# Side-chain preferences of a nanobody designed against PqqD

A phenylalanine on a helix of *Streptomyces* coenzyme PQQ synthesis protein D (PqqD) marks the site examined here. It is flanked by aspartates, and nearby runs a strand carrying tyrosine, phenylalanine, glutamate and leucine. All structures and outcomes below come from comparing computed models, and none is measured.

Target sequence: MAFRLHRHVTAVTTDTGMVILDERTGGYFELNGTGSATLTALLNGASQEEAVHRLTAGTDATPAQAAADVNAFLADLARRGLGSLA

Starting nanobody: QVQLVESGGGLVQAEGSLRLSCLVSGDVSSLDGIGWYRQAPGKQREFVARIAVLDLISYADSVRGRFTISKDNSKKTLYLQMGSLQPEDTAVYYCRLESGRDYWGQGTQVTVSS

Co-folded model of the target and the binder:
Amino acid sequence: MAFRLHRHVTAVTTDTGMVILDERTGGYFELNGTGSATLTALLNGASQEEAVHRLTAGTDATPAQAAADVNAFLADLARRGLGSLA
Amino acid sequence: QVQLVESGGGLVQAEGSLRLSCLVSGDVSSLDGIGWYRQAPGKQREFVARIAVLDLISYADSVRGRFTISKDNSKKTLYLQMGSLQPEDTAVYYCRLESGRDYWGQGTQVTVSS
Repeated sequence: MAFRLHRHVTAVTTDTGMVILDERTGGYFELNGTGSATLTALLNGASQEEAVHRLTAGTDATPAQAAADVNAFLADLARRGLGSLA
Repeated sequence: QVQLVESGGGLVQAEGSLRLSCLVSGDVSSLDGIGWYRQAPGKQREFVARIAVLDLISYADSVRGRFTISKDNSKKTLYLQMGSLQPEDTAVYYCRLESGRDYWGQGTQVTVSS
């Protein structure tokens, strides 16, 4: 299962991270640091397990907390209409 | 039980700045999903800014570029730095935490005079 942004949603890399724009609604979102790296990896085909490992290595989070964070992050993006698991 | 207490509101002149704080107390595991809403007299409460998990930050169009949301997990405190304030920003500002259920603070009044 892979995560994908919806067709009206654009992610743009910036010097400090990433901006997500929902062209249908005008919604504007900012990510930097680990959030930007996490989403970039997932959009490039990384598994959720790979994203969890990267998050655990880059922060003080336990593997269990990192897994919960990745799941909640993807759920939040889906709830906002920005993307979905394919 | 979880409580949210806003502070930092007040009277400020247009183009001025103000910083709001929201202290979260009680048994919470994280501040993910915490944000600010506001309600002007006679209007519906509206979204202002939110920090989600992995620091996904969103702003309402009307405040983008002028307001900055941040948090300090060690102090269990959410902040809203408001700059370039205008009379239209006059409202009661509420802190909200989405943690299994919705938690709301009592609100803090911000009044911007022209």

Residues are numbered sequentially along each chain, not by an antibody scheme. The starting binder engages mainly through CDR2. Its V53 rests on target D69, A72 and F73, and its L54 lies among target G35, T38, L55 and F73. Along the strand, binder L56 meets F29 and L31, S58 meets F29, I57 forms a backbone hydrogen bond with E30, and framework R64 touches Y28. Binder R50 forms a salt bridge with target D76 but sits near the like charges of R79 and R80. Each variant is made from the parent sequence, the best design at that point.

(1) With L54M and S58Y, predicted binding goes down sharply. In the binder, a flexible methionine replaces the leucine beside target F73, and a large ring replaces the serine against target F29. No reliable complex emerges, so neither change can be singled out.

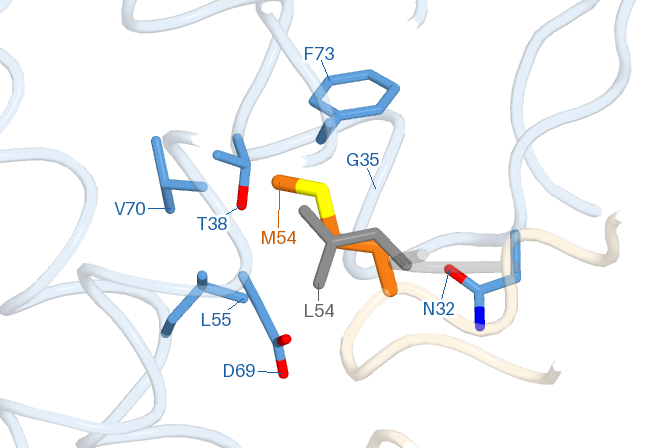
L54M beside target G35, T38, L55 and F73, with the old side chain gray, the new one orange and target residues blue. Each close-up shows one of several predicted models, with close polar atoms joined by dashes; the text counts only contacts that most of the models share.

(2) After A52S and D55G, the modelled affinity is lower. Both binder positions only graze the target, before and after. Binder L54 gains a backbone hydrogen bond with target G35 and contact with D69, and binder Y59 reaches target E30. However, the salt bridge from R50 to target D76 disappears, which may outweigh these gains.

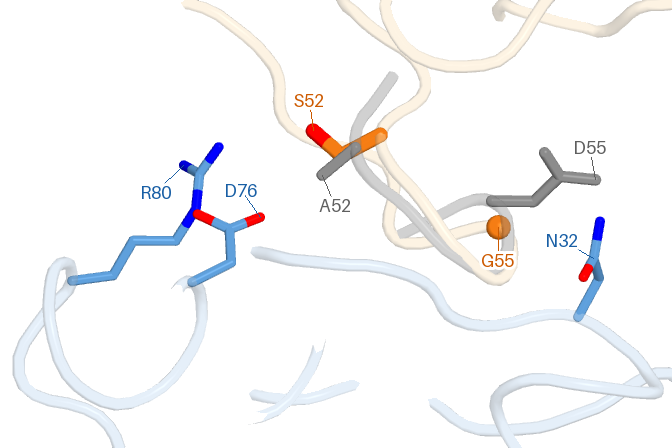
D55G and A52S with target N32, D76 and R80.

(3) Binding is evaluated for I57T and E98Y, which hurt it badly in the prediction. Binder I57 bonds to target E30 through its backbone, which threonine could also do, and E98 in CDR3 has no stable contact. The variant finds no dependable placement, and the old contacts do not explain why.

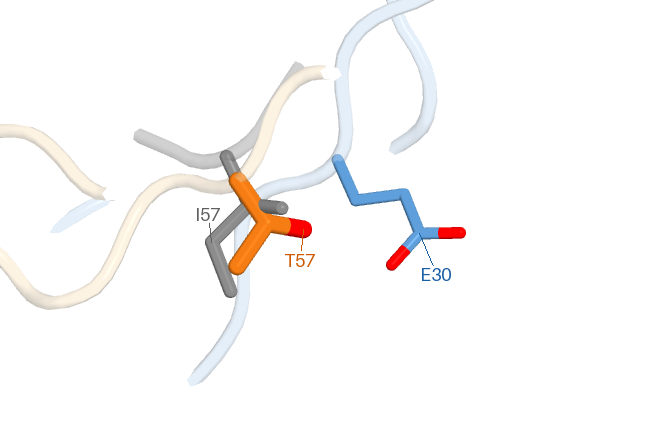
I57T near target E30, overlaid on the parent's pose.

(4) What V53T with S58G does to computed binding is essentially nothing. Binder T53 keeps target D69 and A72 but loses F73, while G58 only brushes Y28 and F29. Possibly in compensation, binder L56 reaches target L77 and binder Y59 pairs its backbone with target Y28. The parent sequence is retained.

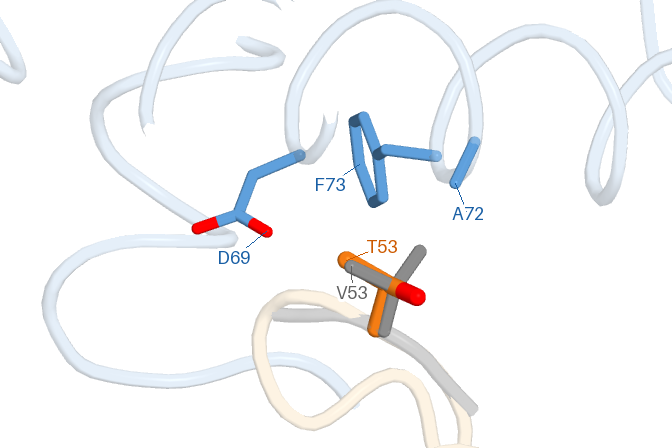
V53T with target D69, A72 and F73.

(5) For V53T with L56F, the predicted binding outlook is negative. Binder F56 keeps target F29 and L31 and adds F73, D76, L77, R80 and L82, while T53 again loses F73. Because V53T is tolerated alongside S58G, suspicion falls on the ring, which may touch more of the target yet fit less well than leucine.

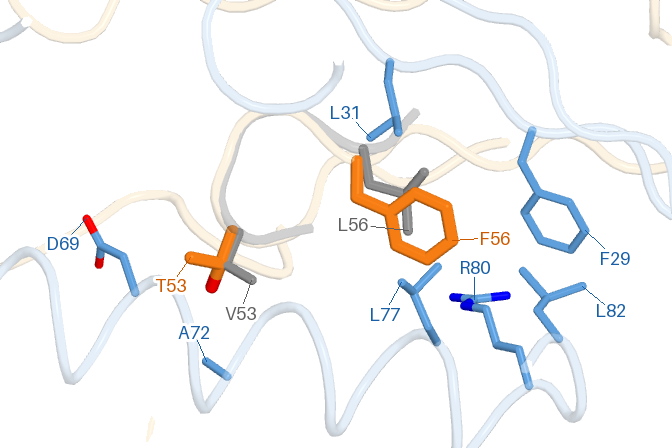
L56F and V53T among target F29, L31, D69, A72, L77 and R80.

(6) With A52H and I57V, expected binding falls steeply. Histidine adds bulk where binder A52 skims target D76, and valine shortens the residue paired with target E30. Crowding near D76 is conceivable, but the model is too uncertain to show new contacts.

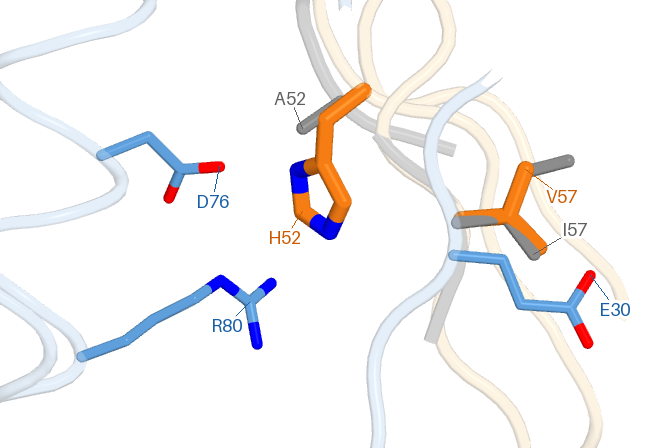
I57V and A52H with target E30, D76 and R80.

(7) After R50H and L56W, predicted affinity is far lower, with no credible docking. A short, mostly neutral histidine is unlikely to preserve the salt bridge to target D76, and tryptophan may fit poorly against target F29 and L31. Either could account for the loss.

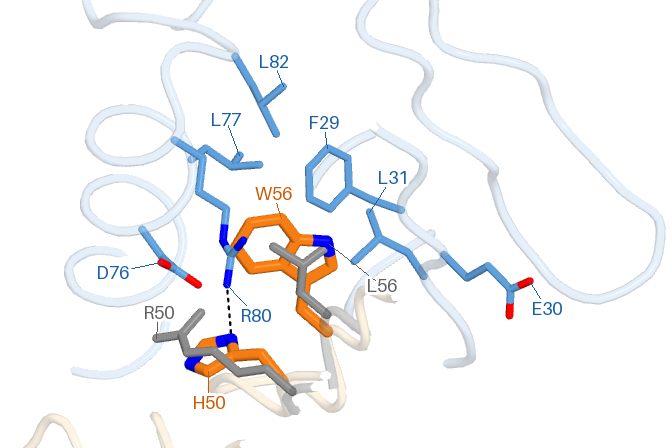
L56W and R50H beside target F29, L31, D76 and R80.

(8) Evaluated together, D32G and E98Y severely hurt computed binding. Removing binder D32 from CDR1 should relieve repulsion from target D69, yet the complex is no longer well defined. E98Y recurs from variant 3, but it is not isolated, and the contacts offer no explanation.

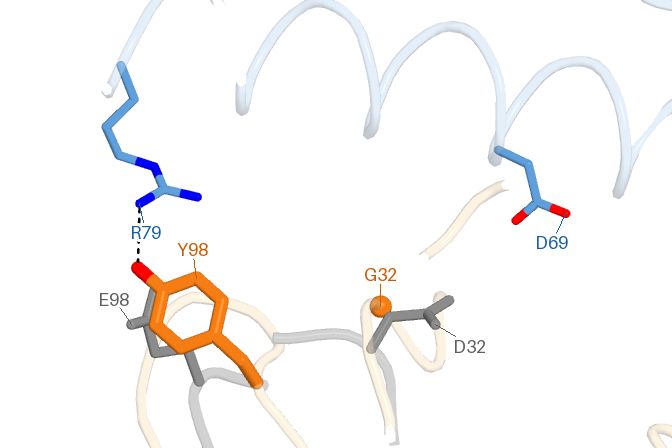
E98Y and D32G with target D69 and R79.

(9) Relative to the parent sequence, I57V with S58R greatly reduces modelled binding. Both binder positions lie along the target strand at F29 and E30, and the variant has no settled position there. A long, charged side chain at 58 might disturb this close approach, as might the altered neighbor.

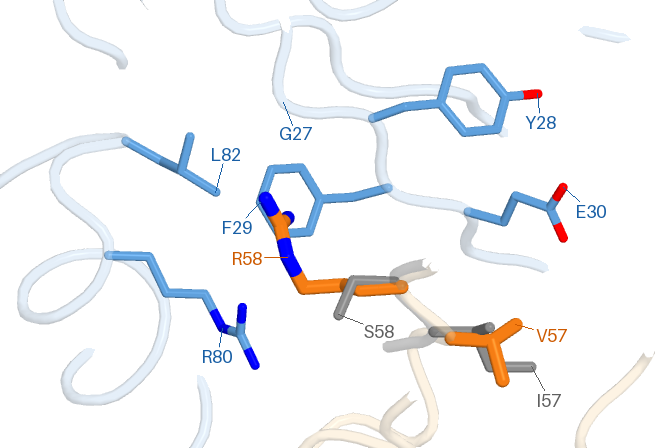
S58R and I57V overlaid on the parent's pose, with target Y28, F29, E30 and R80.

(10) The computed outlook for L56I with S58Y is strongly negative. Isoleucine moves the branch point of the side chain lying on target F29 and L31, while tyrosine again enlarges binder position 58. Poor fit around F29 is a reasonable inference, although no trustworthy structure supports it.

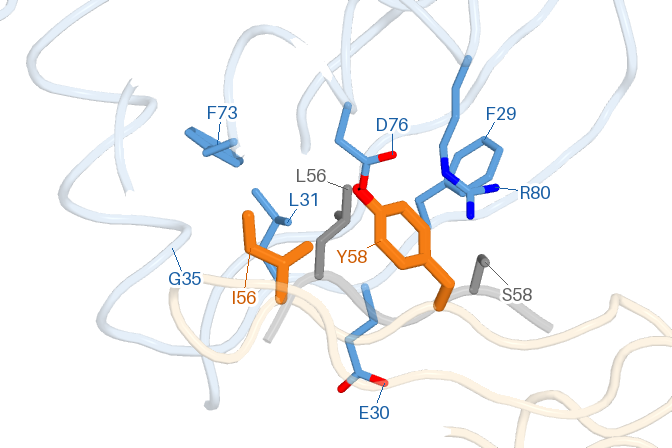
L56I and S58Y near target F29, E30, L31 and F73.

(11) With V53T and S58L, predicted binding drops a long way, and the binder's placement becomes uncertain. The same threonine combined with G58 is neutral, so the difference points to leucine at 58. Greater hydrophobicity there seems not to suit the approach to target F29.

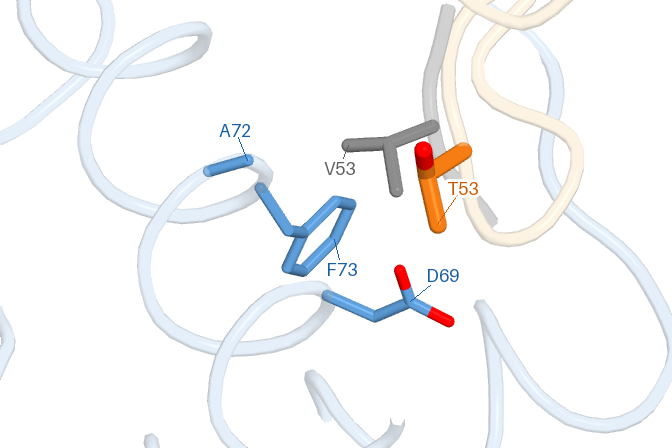
V53T overlaid on the parent's pose, beside target D69, A72 and F73.

(12) After L56Y and Y59N, the expected affinity is much lower. Tyrosine brings a ring and a hydroxyl to the nonpolar contact with target F29 and L31, and asparagine removes a ring that skirts target Y28 and E30. Without a reliable complex, the cause stays open.

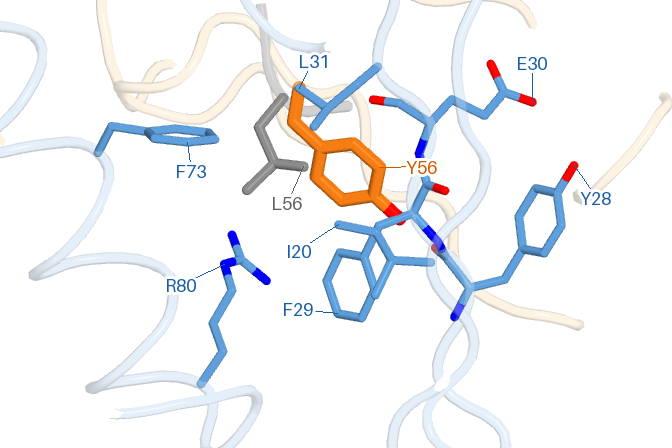
L56Y overlaid on the parent's pose, among target F29, L31, F73 and R80.

(13) Binding is evaluated for L54N and I57T, which are predicted to hurt it greatly. No convincing interface forms. Asparagine would put a polar amide against target L55 and F73, a plausible penalty, but I57T also appears in the unsuccessful variant 3.

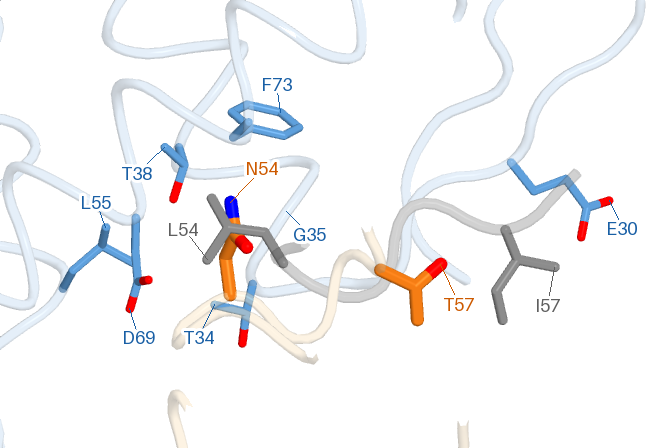
L54N and I57T with target E30, G35, T38, L55 and F73.

(14) What L54F with I57K does to modelled binding is improve it. Binder F54 keeps the leucine's contacts, adds target T34 and D69, and hydrogen-bonds through its backbone to N32. K57 preserves the backbone bond to target E30. Elsewhere, binder D55 settles against target N32 and S58 bonds to R80, while V53 loses A72. The ring probably fills the space between the helices better, though lysine may also contribute near the acidic E30. Both changes enter the parent sequence.

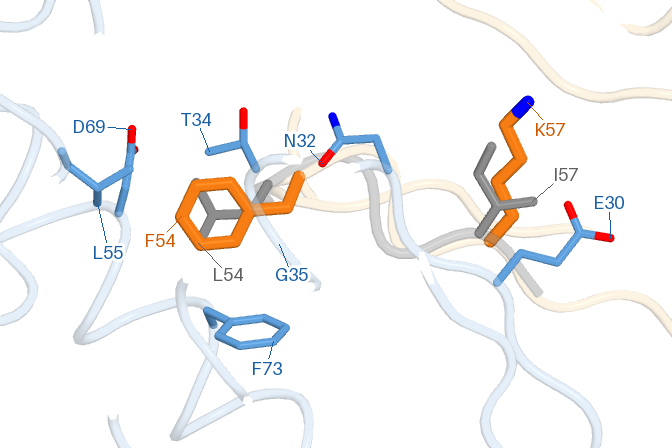
L54F and I57K with target E30, N32, T34, D69 and F73.

(15) For V53L with F54W, the predicted outlook is positive. Binder W54 retains the phenylalanine's interactions and extends to target V70, suggesting room for the larger ring. L53 keeps target D69 but gives up F73. The unfavorable approach of binder D32 to target D69 disappears, as does the bond from S58 to target R80. The changes share the credit and are carried forward.

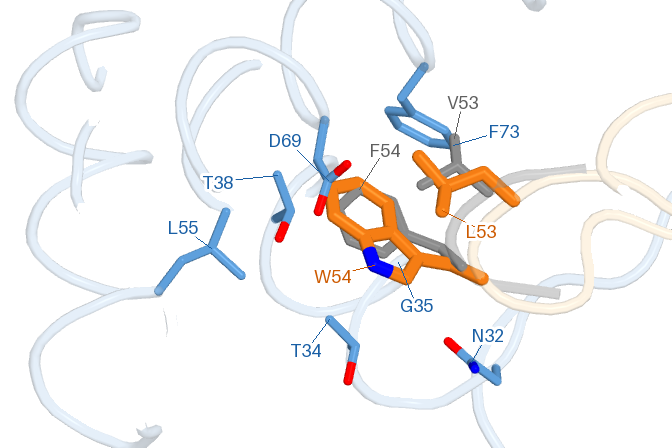
F54W and V53L among target N32, T38, L55, D69 and F73.

(16) With L53I and S58G, computed binding goes down. Binder I53 regains target F73, but G58 makes only glancing contact with the strand, and binder L56 loses F29. Since S58G is tolerated in variant 4, the looser hold on F29 may depend on this combination or on the newer parent sequence.

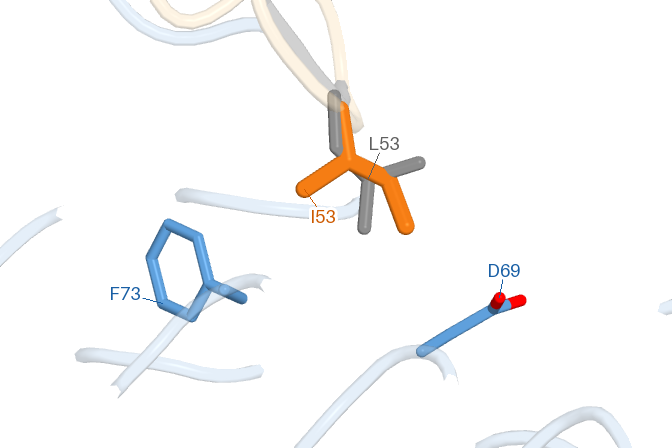
L53I beside target D69 and F73.

(17) After D55Y and E98V, the modelled affinity is far lower, and no clear binding mode remains. Binder D55 rests on target N32, whereas E98 only brushes R79 and R80. Losing the aspartate may upset the loop beside W54, though the variant also removes negative charge near the target arginines.

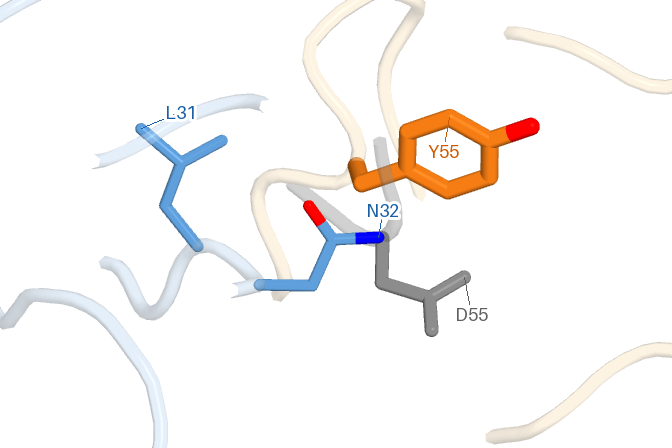
D55Y overlaid on the parent's pose, near target L31 and N32.

(18) Evaluated together, S58N and Y59W help predicted binding. Binder N58 maintains contact with target F29, and W59 lies against Y28 and E30, which tyrosine only skimmed. The broader ring probably covers the strand better, although its effect is not separated from that of asparagine. Both changes are kept.

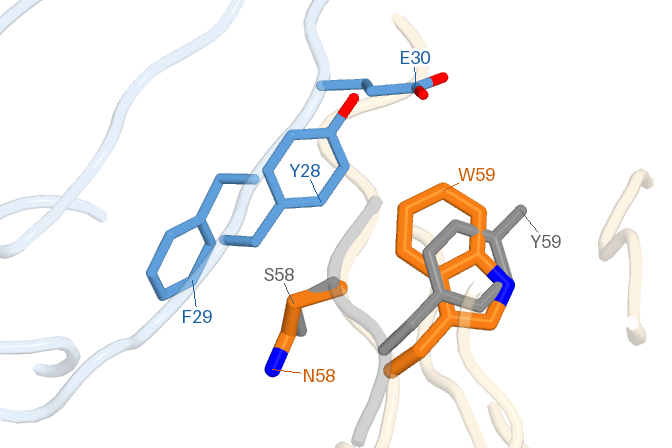
S58N and Y59W with target Y28, F29 and E30.

Variant 18 is the best design overall, carrying V53L, L54W, I57K, S58N and Y59W. Its predicted binding is far better than that of the starting nanobody, and its interface is modelled with confidence.

Final sequence: QVQLVESGGGLVQAEGSLRLSCLVSGDVSSLDGIGWYRQAPGKQREFVARIALWDLKNWADSVRGRFTISKDNSKKTLYLQMGSLQPEDTAVYYCRLESGRDYWGQGTQVTVSS

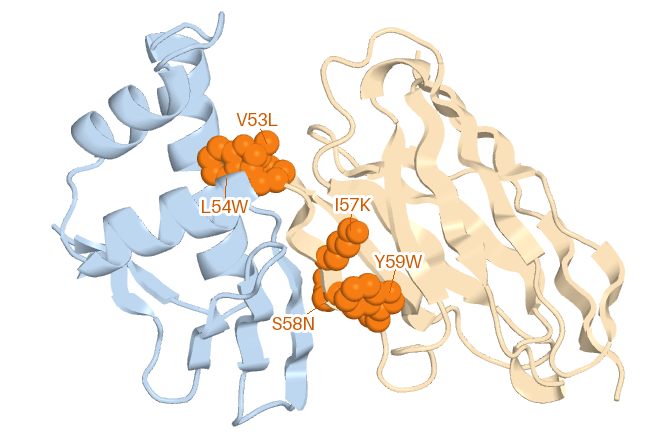
The whole final complex, with the target pale blue, the binder pale orange and side chains that differ from the start as orange spheres.

The predictions favor a CDR2 that spans the target's helices and strand, although every preference is inferred from paired changes. Binder position 54 does best with a large aromatic, tryptophan, reaching target L55, V70 and F73, with leucine at 53 resting on D69. Along the strand, the favored binder has leucine at 56 against F29 and L31, lysine at 57 with its backbone bonded to E30, a compact polar residue at 58, and tryptophan at 59 over Y28 and E30. It also retains R50 for target D76, D55 for N32 and R64 for Y28. The models argue against replacing binder R50, A52, D55, L56 or E98, and against methionine or asparagine at 54, threonine or valine at 57, and tyrosine, arginine or leucine at 58.